Editing an antibody Fv against an exosome protein from Thermosphaera aggregans

The target, the Thermosphaera aggregans exosome protein: MASSREDKRRVVVKSVEVTTSCHSTEDCEKVRTALLNLLPKTLHSDVKISAETLHGFYGNRILLMKTETTNGDLLLKHLAESLSETEKSILSASFKLRYDARTGRLYLRFSKQDAYMGSLRLLDSDDVVKVVVHFSNAKREEEVKTLLRQIGLIR

The starting antibody Fv: VH: QVQLVESGGGVVKPGGSLRVSCVVSGFTFSGYEMHWVRQAPGKGLEWVSSISSDGSSTNYAESVKGRFTISRDNAKNSLYLQMNSLRAEDTAVYYCAREEISLPSSNLLDPWGQGTLVTVSS VL: QAVVTQPPSVSGAPGQRVIISCTGSGSNIVLGFSVHWYQQLPGTAPKLLIYGNNNRLSGVPDRFSGSKSGTSASLAITGLQAEDEADYYCQSWDLRDRLVFGGGTKLTVL

The two are predicted to dock like this:
């Protein structure tokens, strides 16, 4: 009766959170499309996008859009199939700057405009689609890198 | 009339604990990410911690990780910083600050509170 | 370690122009991200002055201007006035959304 298998201790993708904002000058349906395009189409019918209207001190109203999925392995595979080799190299080289080992979270940013148009491009800018990947059993950074290499997201 | 009012500062010995608080008014607190920033006497600003609007995500400077805990109570319009295992280098004025979200930019702080002084001394 | 560098002090006479620099180094901390500027008058909390590299907050005089090129940013103050005497901080962030302040620049009006 074997109960302690090596795969129970492997790094897994616990969840992935995708967030963006729609400013008062933007078409919020296009922004919603940009957010959805971060997810593989197989997840689109099941995803719930929460939206919260906020009123800033200096400006117009902002609509914050957020979704979270426990099918994060499928999301990461979608990213790996969509990103260019150049972008995967950038992610590999900057991994230490994007990964918080204490919380097991990886921070990624994508162009809103490119996502709306159906392509995924890493962009470290103010106004983006943000992706936070939460790993469980992530005891060492190298274990997370090994998983991401197996998925094909980094080199 | 947006107001951020810190309190709970005081003198504490090294290794001790202290909780500082920030009570807000004049805006919908639950809609904003909040930050703690500190300033040692005669020194510059050092970012300490942040917490998402619903409290589900927190972030910390390396210098305080594992010793400080940020939290919020949206029903009480209150932000907290629990500081444990205090060291002399934690002596500073602690400011709470709101992350402004309506401008087409990210990670900007406006407004700030007046600060509360924490002194770690034997 | 500080990855955003400011000169510790600058000075100018009334009516002159001063420039306060803000330079990222050794990491990607300011790469692609905006720089914000804060003014801290003696004995007071900091206040936001310039956001998104070059946008003045409402009520900030137009003699304050900001710019950014690459990993370097500048705050320019023209027509210098006595009330401009303050500490000035630039701020950006890293890829994990941790905020990074420059060391601050003390502006003295002569």
């Amino acid at each position: 009766m074997a109960s302690s298998r090596e795969d129970k201790r492997r790094v897994v993708v616990k969840s992935v959170e995708v967030t963006t904002s729609c400013h008062s000058t933007e078409d919020c349906e296009k922004v919603r499309t940009a957010l959805l395009n971060l997810l593989p189409k197989t997840l689109h019918s099941d995803v719930k996008i929460s939206a919260e209207t906020l009123h800033g001190f200096y400006g117009n109203r902002i609509l914050l859009m957020k979704t979270e999925t426990t099918n994060g392995d499928l999301l990461l595979k979608h990213l790996a199939e969509s990103l260019s080799e150049t972008e995967k190299s950038i992610l590999s080289a900057s991994f230490k700057l994007r990964y918080d080992a204490r919380t097991g979270r990886l921070y990624l940013r994508f162009s809103k405009q490119d996502a709306y148009m159906g392509s995924l491009r890493l962009l470290d800018s103010d106004d983006v689609v943000k992706v936070v990947v939460h790993f469980s059993n992530a005891k060492r950074e190298e274990e997370v890198k090994t998983l991401l290499r197996q998925i094909g997201l980094i080199r | 009339q947006v107001q951020l009012v810190e309190s709970g500062g005081g003198v504490v010995k090294p290794g001790g604990s202290l909780r500082v608080s920030c009570v807000v008014s004049g805006f919908t607190f639950s809609g904003y990410e909040m930050h703690w920033v500190r300033q040692a006497p005669g020194k510059g600003l050092e970012w300490v911690s942040s917490i998402s609007s619903d409290g589900s995500s927190t972030n910390y400077a390396e210098s305080v990780k594992g010793r400080f805990t940020i939290s919020r109570d949206n029903a009480k319009n209150s932000l907290y910083l629990q500081m444990n295992s205090l060291r002399a280098e934690d002596t500073a004025v602690y400011y709470c600050a709101r992350e402004e979200i309506s401008l087409p930019s990210s990670n900007l702080l406006d407004p700030w509170g007046q600060g509360t002084l924490v002194t770690v001394s034997s | 370690q500080a990855v955003v560098t400011q000169p510790p002090s600058v000075s100018g006479a009334p009516g002159q122009r001063v420039i306060i620099s803000c330079t990222g180094s050794g990491s990607n901390i300011v790469l692609g991200f905006s720089v914000h500027w804060y003014q801290q008058l003696p004995g007071t909390a900091p206040k936001l002055l310039i956001y998104g590299n070059n946008n003045r907050l409402s009520g900030v005089p137009d003699r304050f201007s900001g710019s950014k090129s690459g990993t370097s940013a500048s705050l320019a103050i023209t027509g210098l006035q006595a009330e401009d005497e303050a500490d000035y901080y630039c701020q950006s962030w890293d890829l994990r959304d941790r905020l990074v302040f420059g060391g601050g620049t003390k502006l003295t009006v002569l």

The site had two main parts. Heavy chain (HC) loops lay against the target's strand and loop from E52 to Y58. Light chain (LC) loops covered a more charged patch, formed by target L97 to D100, Y107, R109, K130 and the loop from D124 to D126. Numbering runs sequentially along each chain, without an antibody numbering scheme. All structures and binding effects here were computed, and experiments might show something different.

The first design was LC G32D, at a CDR-L1 glycine that only grazed target D124, S125 and D126. Predicted binding was essentially unchanged. The aspartate stayed just as peripheral, and a salt bridge from LC R96 to target D100 dropped out without evident cost.

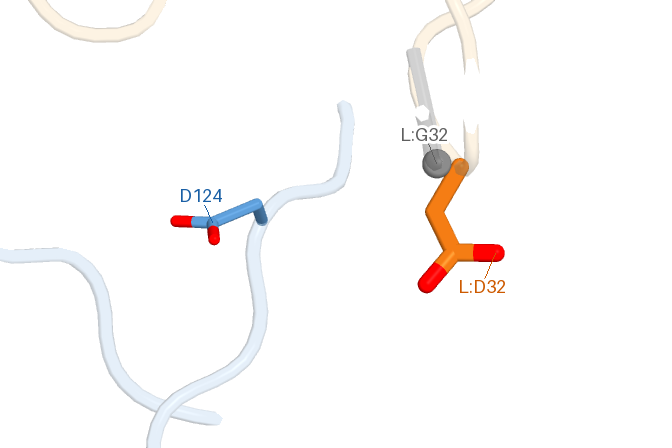
LC G32D near target D124, with the old side chain in gray, the new one in orange and target residues in blue. The close-ups each come from a single predicted structure, whose polar contacts are dashed; the text counts only contacts that most of the models share.

HC G31E replaced a CDR-H1 glycine that brushed target E52 and L54. It was expected neither to help nor to hurt. The glutamate packed against target L54 and hydrogen bonded to the H55 backbone, but an acid near target E52 may have offset those gains.

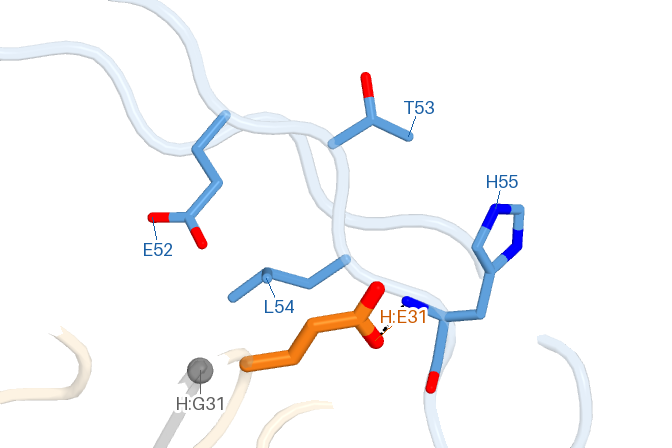
HC G31E with target E52, T53, L54 and H55.

In CDR-H3, HC I101F altered an isoleucine resting on target L54. The design was level with the start by the score. The ring reached target I62 and L64 as well as L54, so wider hydrophobic contact was apparently not enough by itself.

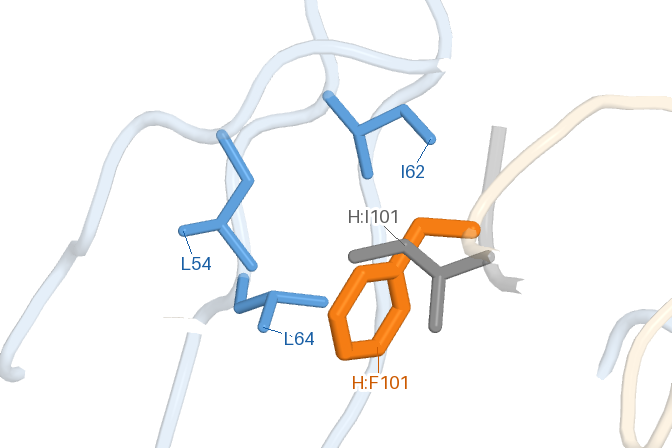
HC I101F with target L54, I62 and L64.

LC S34G changed a CDR-L1 serine that hydrogen bonded to target D126 through both its backbone and its side chain. This was predicted to diminish binding sharply. The model could no longer place the antibody reliably. Glycine lacks the hydroxyl and makes the backbone more flexible, so it probably undid a precise grip on the carboxylate.

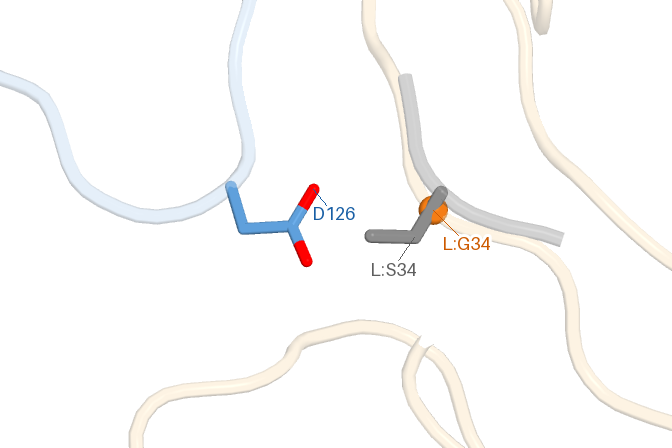
LC S34G beside target D126.

HC S56A involved a CDR-H2 serine at the fringes of target K66 and R105. It made no real difference to predicted binding. The alanine only skimmed target R105, suggesting that the hydroxyl had contributed little.

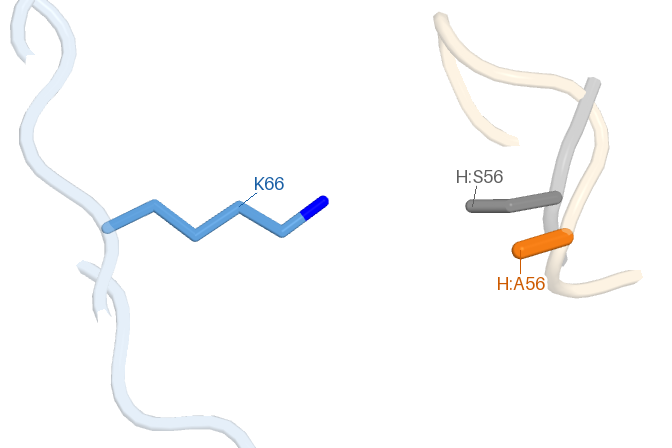
HC S56A near target K66.

Next came LC L95W in CDR-L3, where the leucine nestled against target L97, R98 and D124 while its backbone hydrogen bonded to target R109. The result was far inferior by the score. No trustworthy arrangement of the complex emerged, so the cause is uncertain, but an indole was plausibly too large for that space.

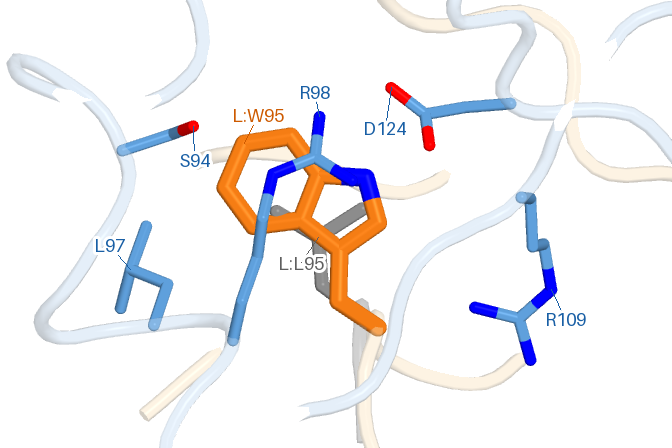
LC L95W among target S94, L97, R98, R109 and D124.

LC L57F changed a CDR-L2 leucine lying against target Y58. The edit was expected to hurt. The phenylalanine hardly reached the tyrosine, and the hydrogen bond from HC D110 to target Y58 disappeared. The rigid ring seemed to disturb the packing rather than form an aromatic pair.

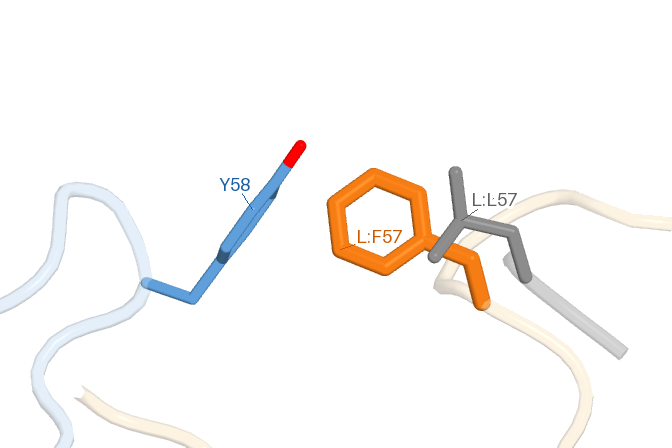
LC L57F beside target Y58.

LC F33Y added a hydroxyl to a CDR-L1 ring that sat against target R109, D124 and S125. A large loss of binding was predicted. The complex was too uncertain for its contacts to be read. Perhaps the ring's tip had no room for a hydroxyl, or no partner to compensate for burying one.

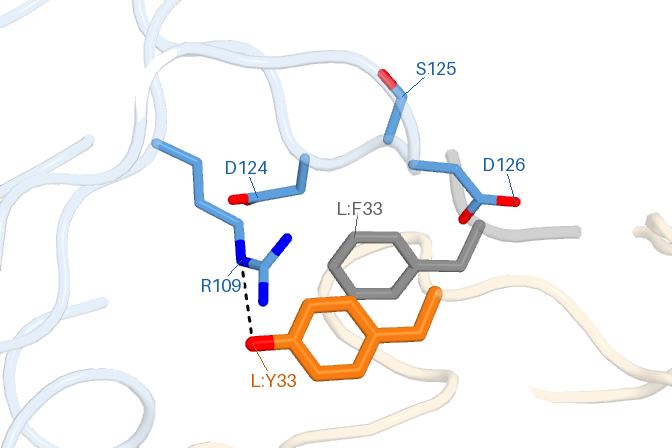
LC F33Y with target R109, D124, S125 and D126.

HC I101Y returned to the isoleucine on target L54. It was predicted to boost binding and became the best design so far. The tyrosine covered target L54, I62 and L64. Elsewhere, HC L103 moved from target Y58 to H23, HC S106 stopped packing on target D126, and LC R96 lost its salt bridge to target D100. Phenylalanine had touched the same three residues without benefit, so the hydroxyl or the loop's adjustment may have mattered, though the contacts did not settle why.

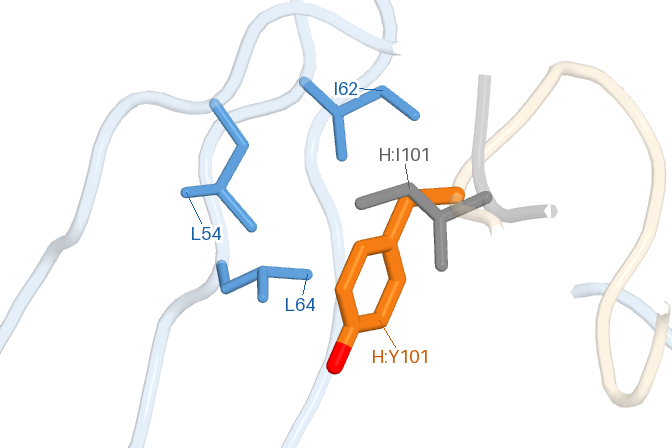
HC I101Y with target L54, I62 and L64.

With HC Y101 carried forward, LC L95D put an acid in place of the leucine between target L97, R98 and D124. By the score it was inferior to the best design so far. The aspartate kept the target L97 contact and the backbone bond to R109, but lost the other packing and sat close to the like charge of D124. LC N28 picked up contacts with target D124, while HC S106 lost a bond to the target D126 backbone. Together with the tryptophan result, this suggested a space suited to a medium, nonpolar side chain.

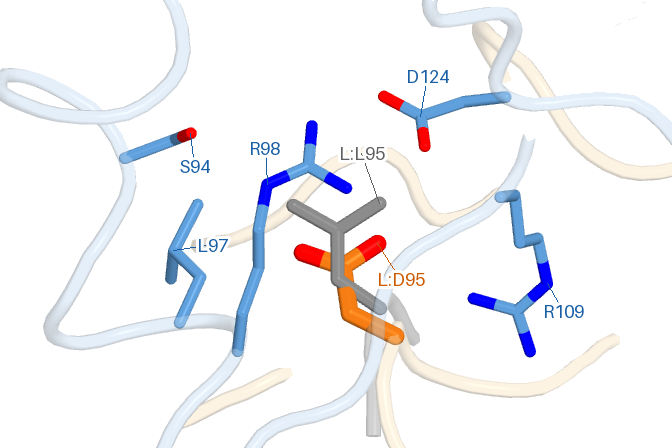
LC L95D among target S94, L97, R98, R109 and D124.

LC W93E replaced a CDR-L3 tryptophan packed against target D126. Predicted binding stayed about where it was. The glutamate formed a salt bridge with target R109 but lay near the negative D126. HC S105 and S106 lost their hydrogen bonds to target D126, and LC L95 its bond to target R109, while HC K65 and LC D97 gained contacts. Gains and losses probably cancelled.

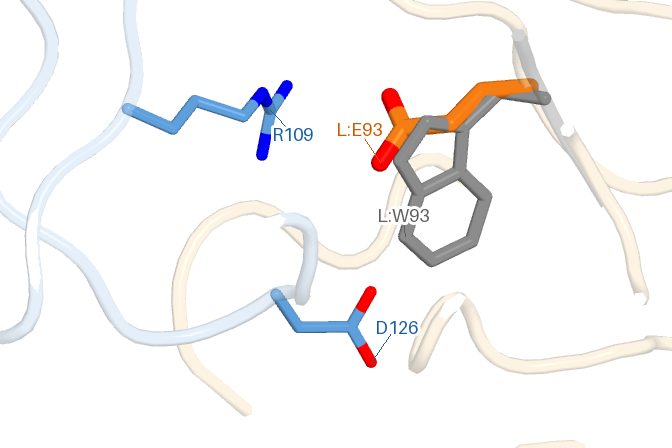
LC W93E with target R109 and D126.

LC R96I changed a CDR-L3 arginine that lay along target L97 to D100 and Y107, hydrogen bonding to the backbone of L97 and Y99. This edit was expected to help, and it was kept alongside HC Y101. The isoleucine gave up those bonds but packed on target R98, D100 and Y107. The arginine had already lost its salt bridge, so a compact nonpolar group may have covered the surface at less cost than a flexible, charged one beside target R98.

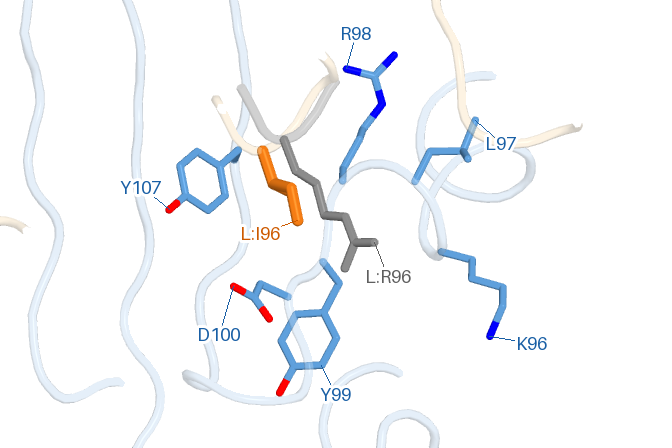
LC R96I with target K96, L97, R98, Y99, D100 and Y107.

On that background, HC S56Q lengthened the serine that lightly touched target K66. The score hardly distinguished it from the best design so far. The glutamine merely grazed target R105, and HC S53 lost a hydrogen bond to target E52. As with alanine, the position seemed too peripheral to matter.

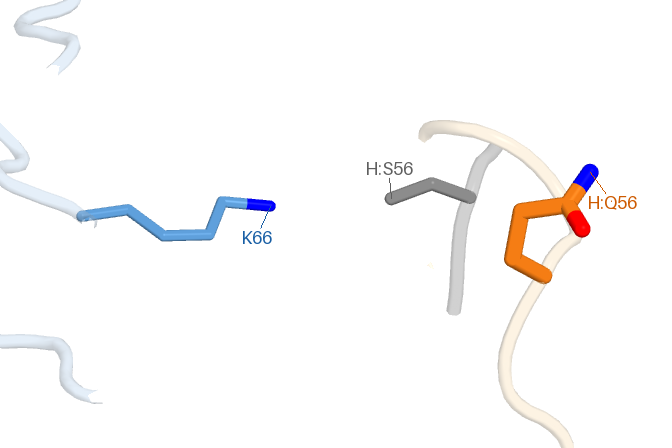
HC S56Q near target K66.

HC S105K swapped out a CDR-H3 serine hydrogen bonded to target D126. The expected effect was neutral. The lysine packed against the aspartate without forming a salt bridge. HC P104 gained contact with target H23 and D127, while HC S53 lost its bond to target E52 and HC E62 its salt bridge to target R102. The serine's hydrogen bond thus appeared replaceable.

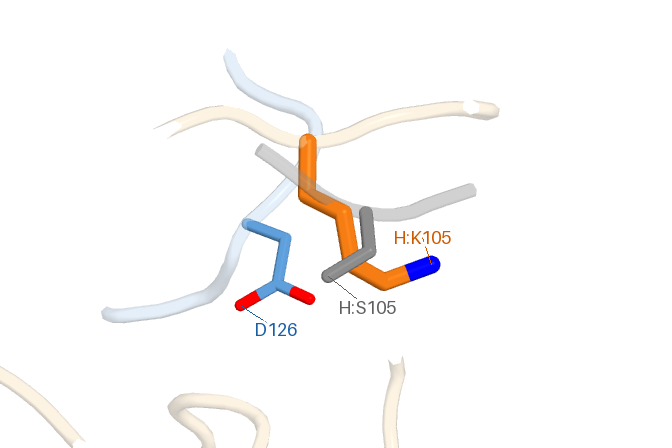
HC S105K beside target D126.

LC G32L revisited the glycine at the edge of target D124 to D126. Binding was predicted to hold steady. The leucine only brushed target D124, so neither an acid nor a hydrophobic group had found much to engage here.

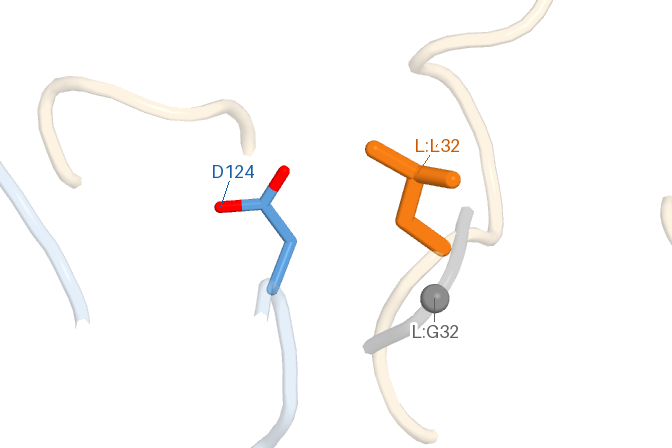
LC G32L near target D124.

HC G31K put a lysine at the glycine skimming target E52, T53 and L54. Superior by the score, it joined HC Y101 and LC I96 in the best design so far. The lysine packed on target L54 and hydrogen bonded to the T53 backbone. HC Y32 gained packing on target L54, HC Y101 on target L64, and the LC R56 backbone bonded to target Y58, although HC S53 lost its bond to target E52. Glutamate had made similar direct contacts without a gain, so a positive charge may suit the neighbourhood of target E52 better. However, no salt bridge appeared, and the two edits were tested on different backgrounds.

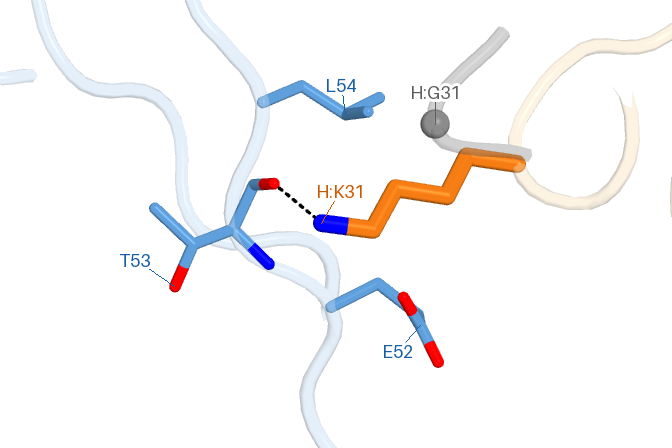
HC G31K with target E52, T53 and L54.

HC Y101L replaced the tyrosine, by then resting on target L54 and L64. The change was predicted to diminish binding and was not kept. Leucine reached only target L54, and the loop rearranged: HC E100 and S102 left target F57, S102 settled on target G56 and N60, and HC L103 went from target H23 back to Y58. Tyrosine's reach probably helped position the loop, although the phenylalanine result argued against reach being the whole explanation.

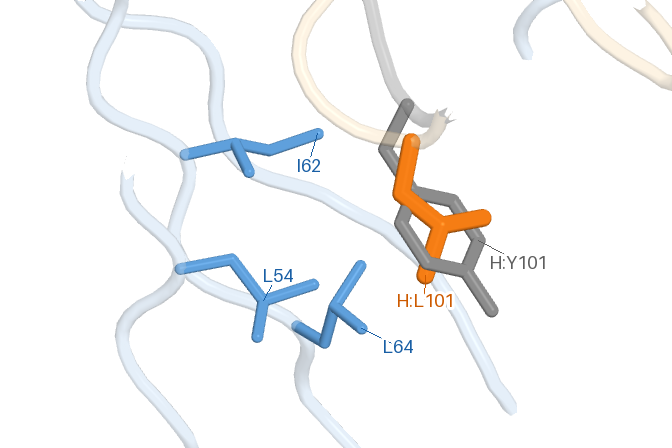
HC Y101L with target L54, I62 and L64.

The best design overall combined HC G31K + HC I101Y + LC R96I. It was far superior to the start by the score, with a confidently modelled interface.

Its sequence: VH: QVQLVESGGGVVKPGGSLRVSCVVSGFTFSKYEMHWVRQAPGKGLEWVSSISSDGSSTNYAESVKGRFTISRDNAKNSLYLQMNSLRAEDTAVYYCAREEYSLPSSNLLDPWGQGTLVTVSS VL: QAVVTQPPSVSGAPGQRVIISCTGSGSNIVLGFSVHWYQQLPGTAPKLLIYGNNNRLSGVPDRFSGSKSGTSASLAITGLQAEDEADYYCQSWDLIDRLVFGGGTKLTVL

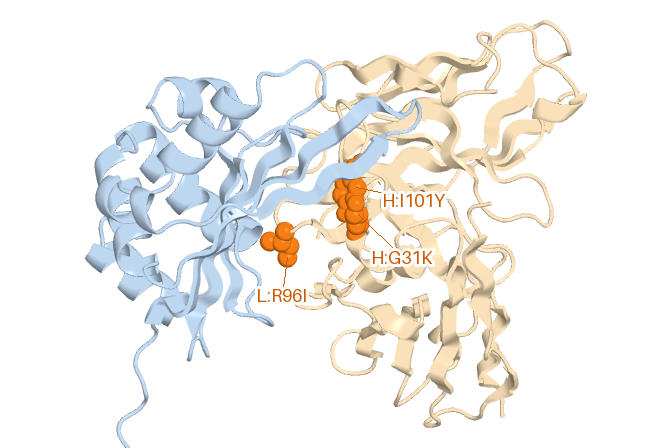
The whole final complex, with the target in pale blue, the binder in pale orange and the side chains that differ from the start as orange spheres.

Against this target, the predictions favored a light chain fitted closely to the charged patch. They called for phenylalanine at LC 33 against target R109, D124 and S125, and serine at LC 34 to hydrogen bond with target D126. LC 95 was best as leucine, and LC 96 as a nonpolar isoleucine over target R98 to D100 and Y107. LC D97 paired with target R109 and K130, though it was never edited.

On the other side, they favored tyrosine at HC 101 over target L54 and L64, and lysine at HC 31 reaching the target T53 backbone. In the final model, target F57 was surrounded by CDR-H3 and LC L48, Y51 and L57, taking over much of the packing role that target Y58 had at the start.

The predictions argued against adding a hydroxyl at LC 33, removing the one at LC 34, placing a bulky ring or an acid at LC 95, using phenylalanine at LC 57, or shrinking HC 101 to leucine. LC 32, LC 93, HC 56 and HC 105 tolerated the edits tried, but offered no predicted gain.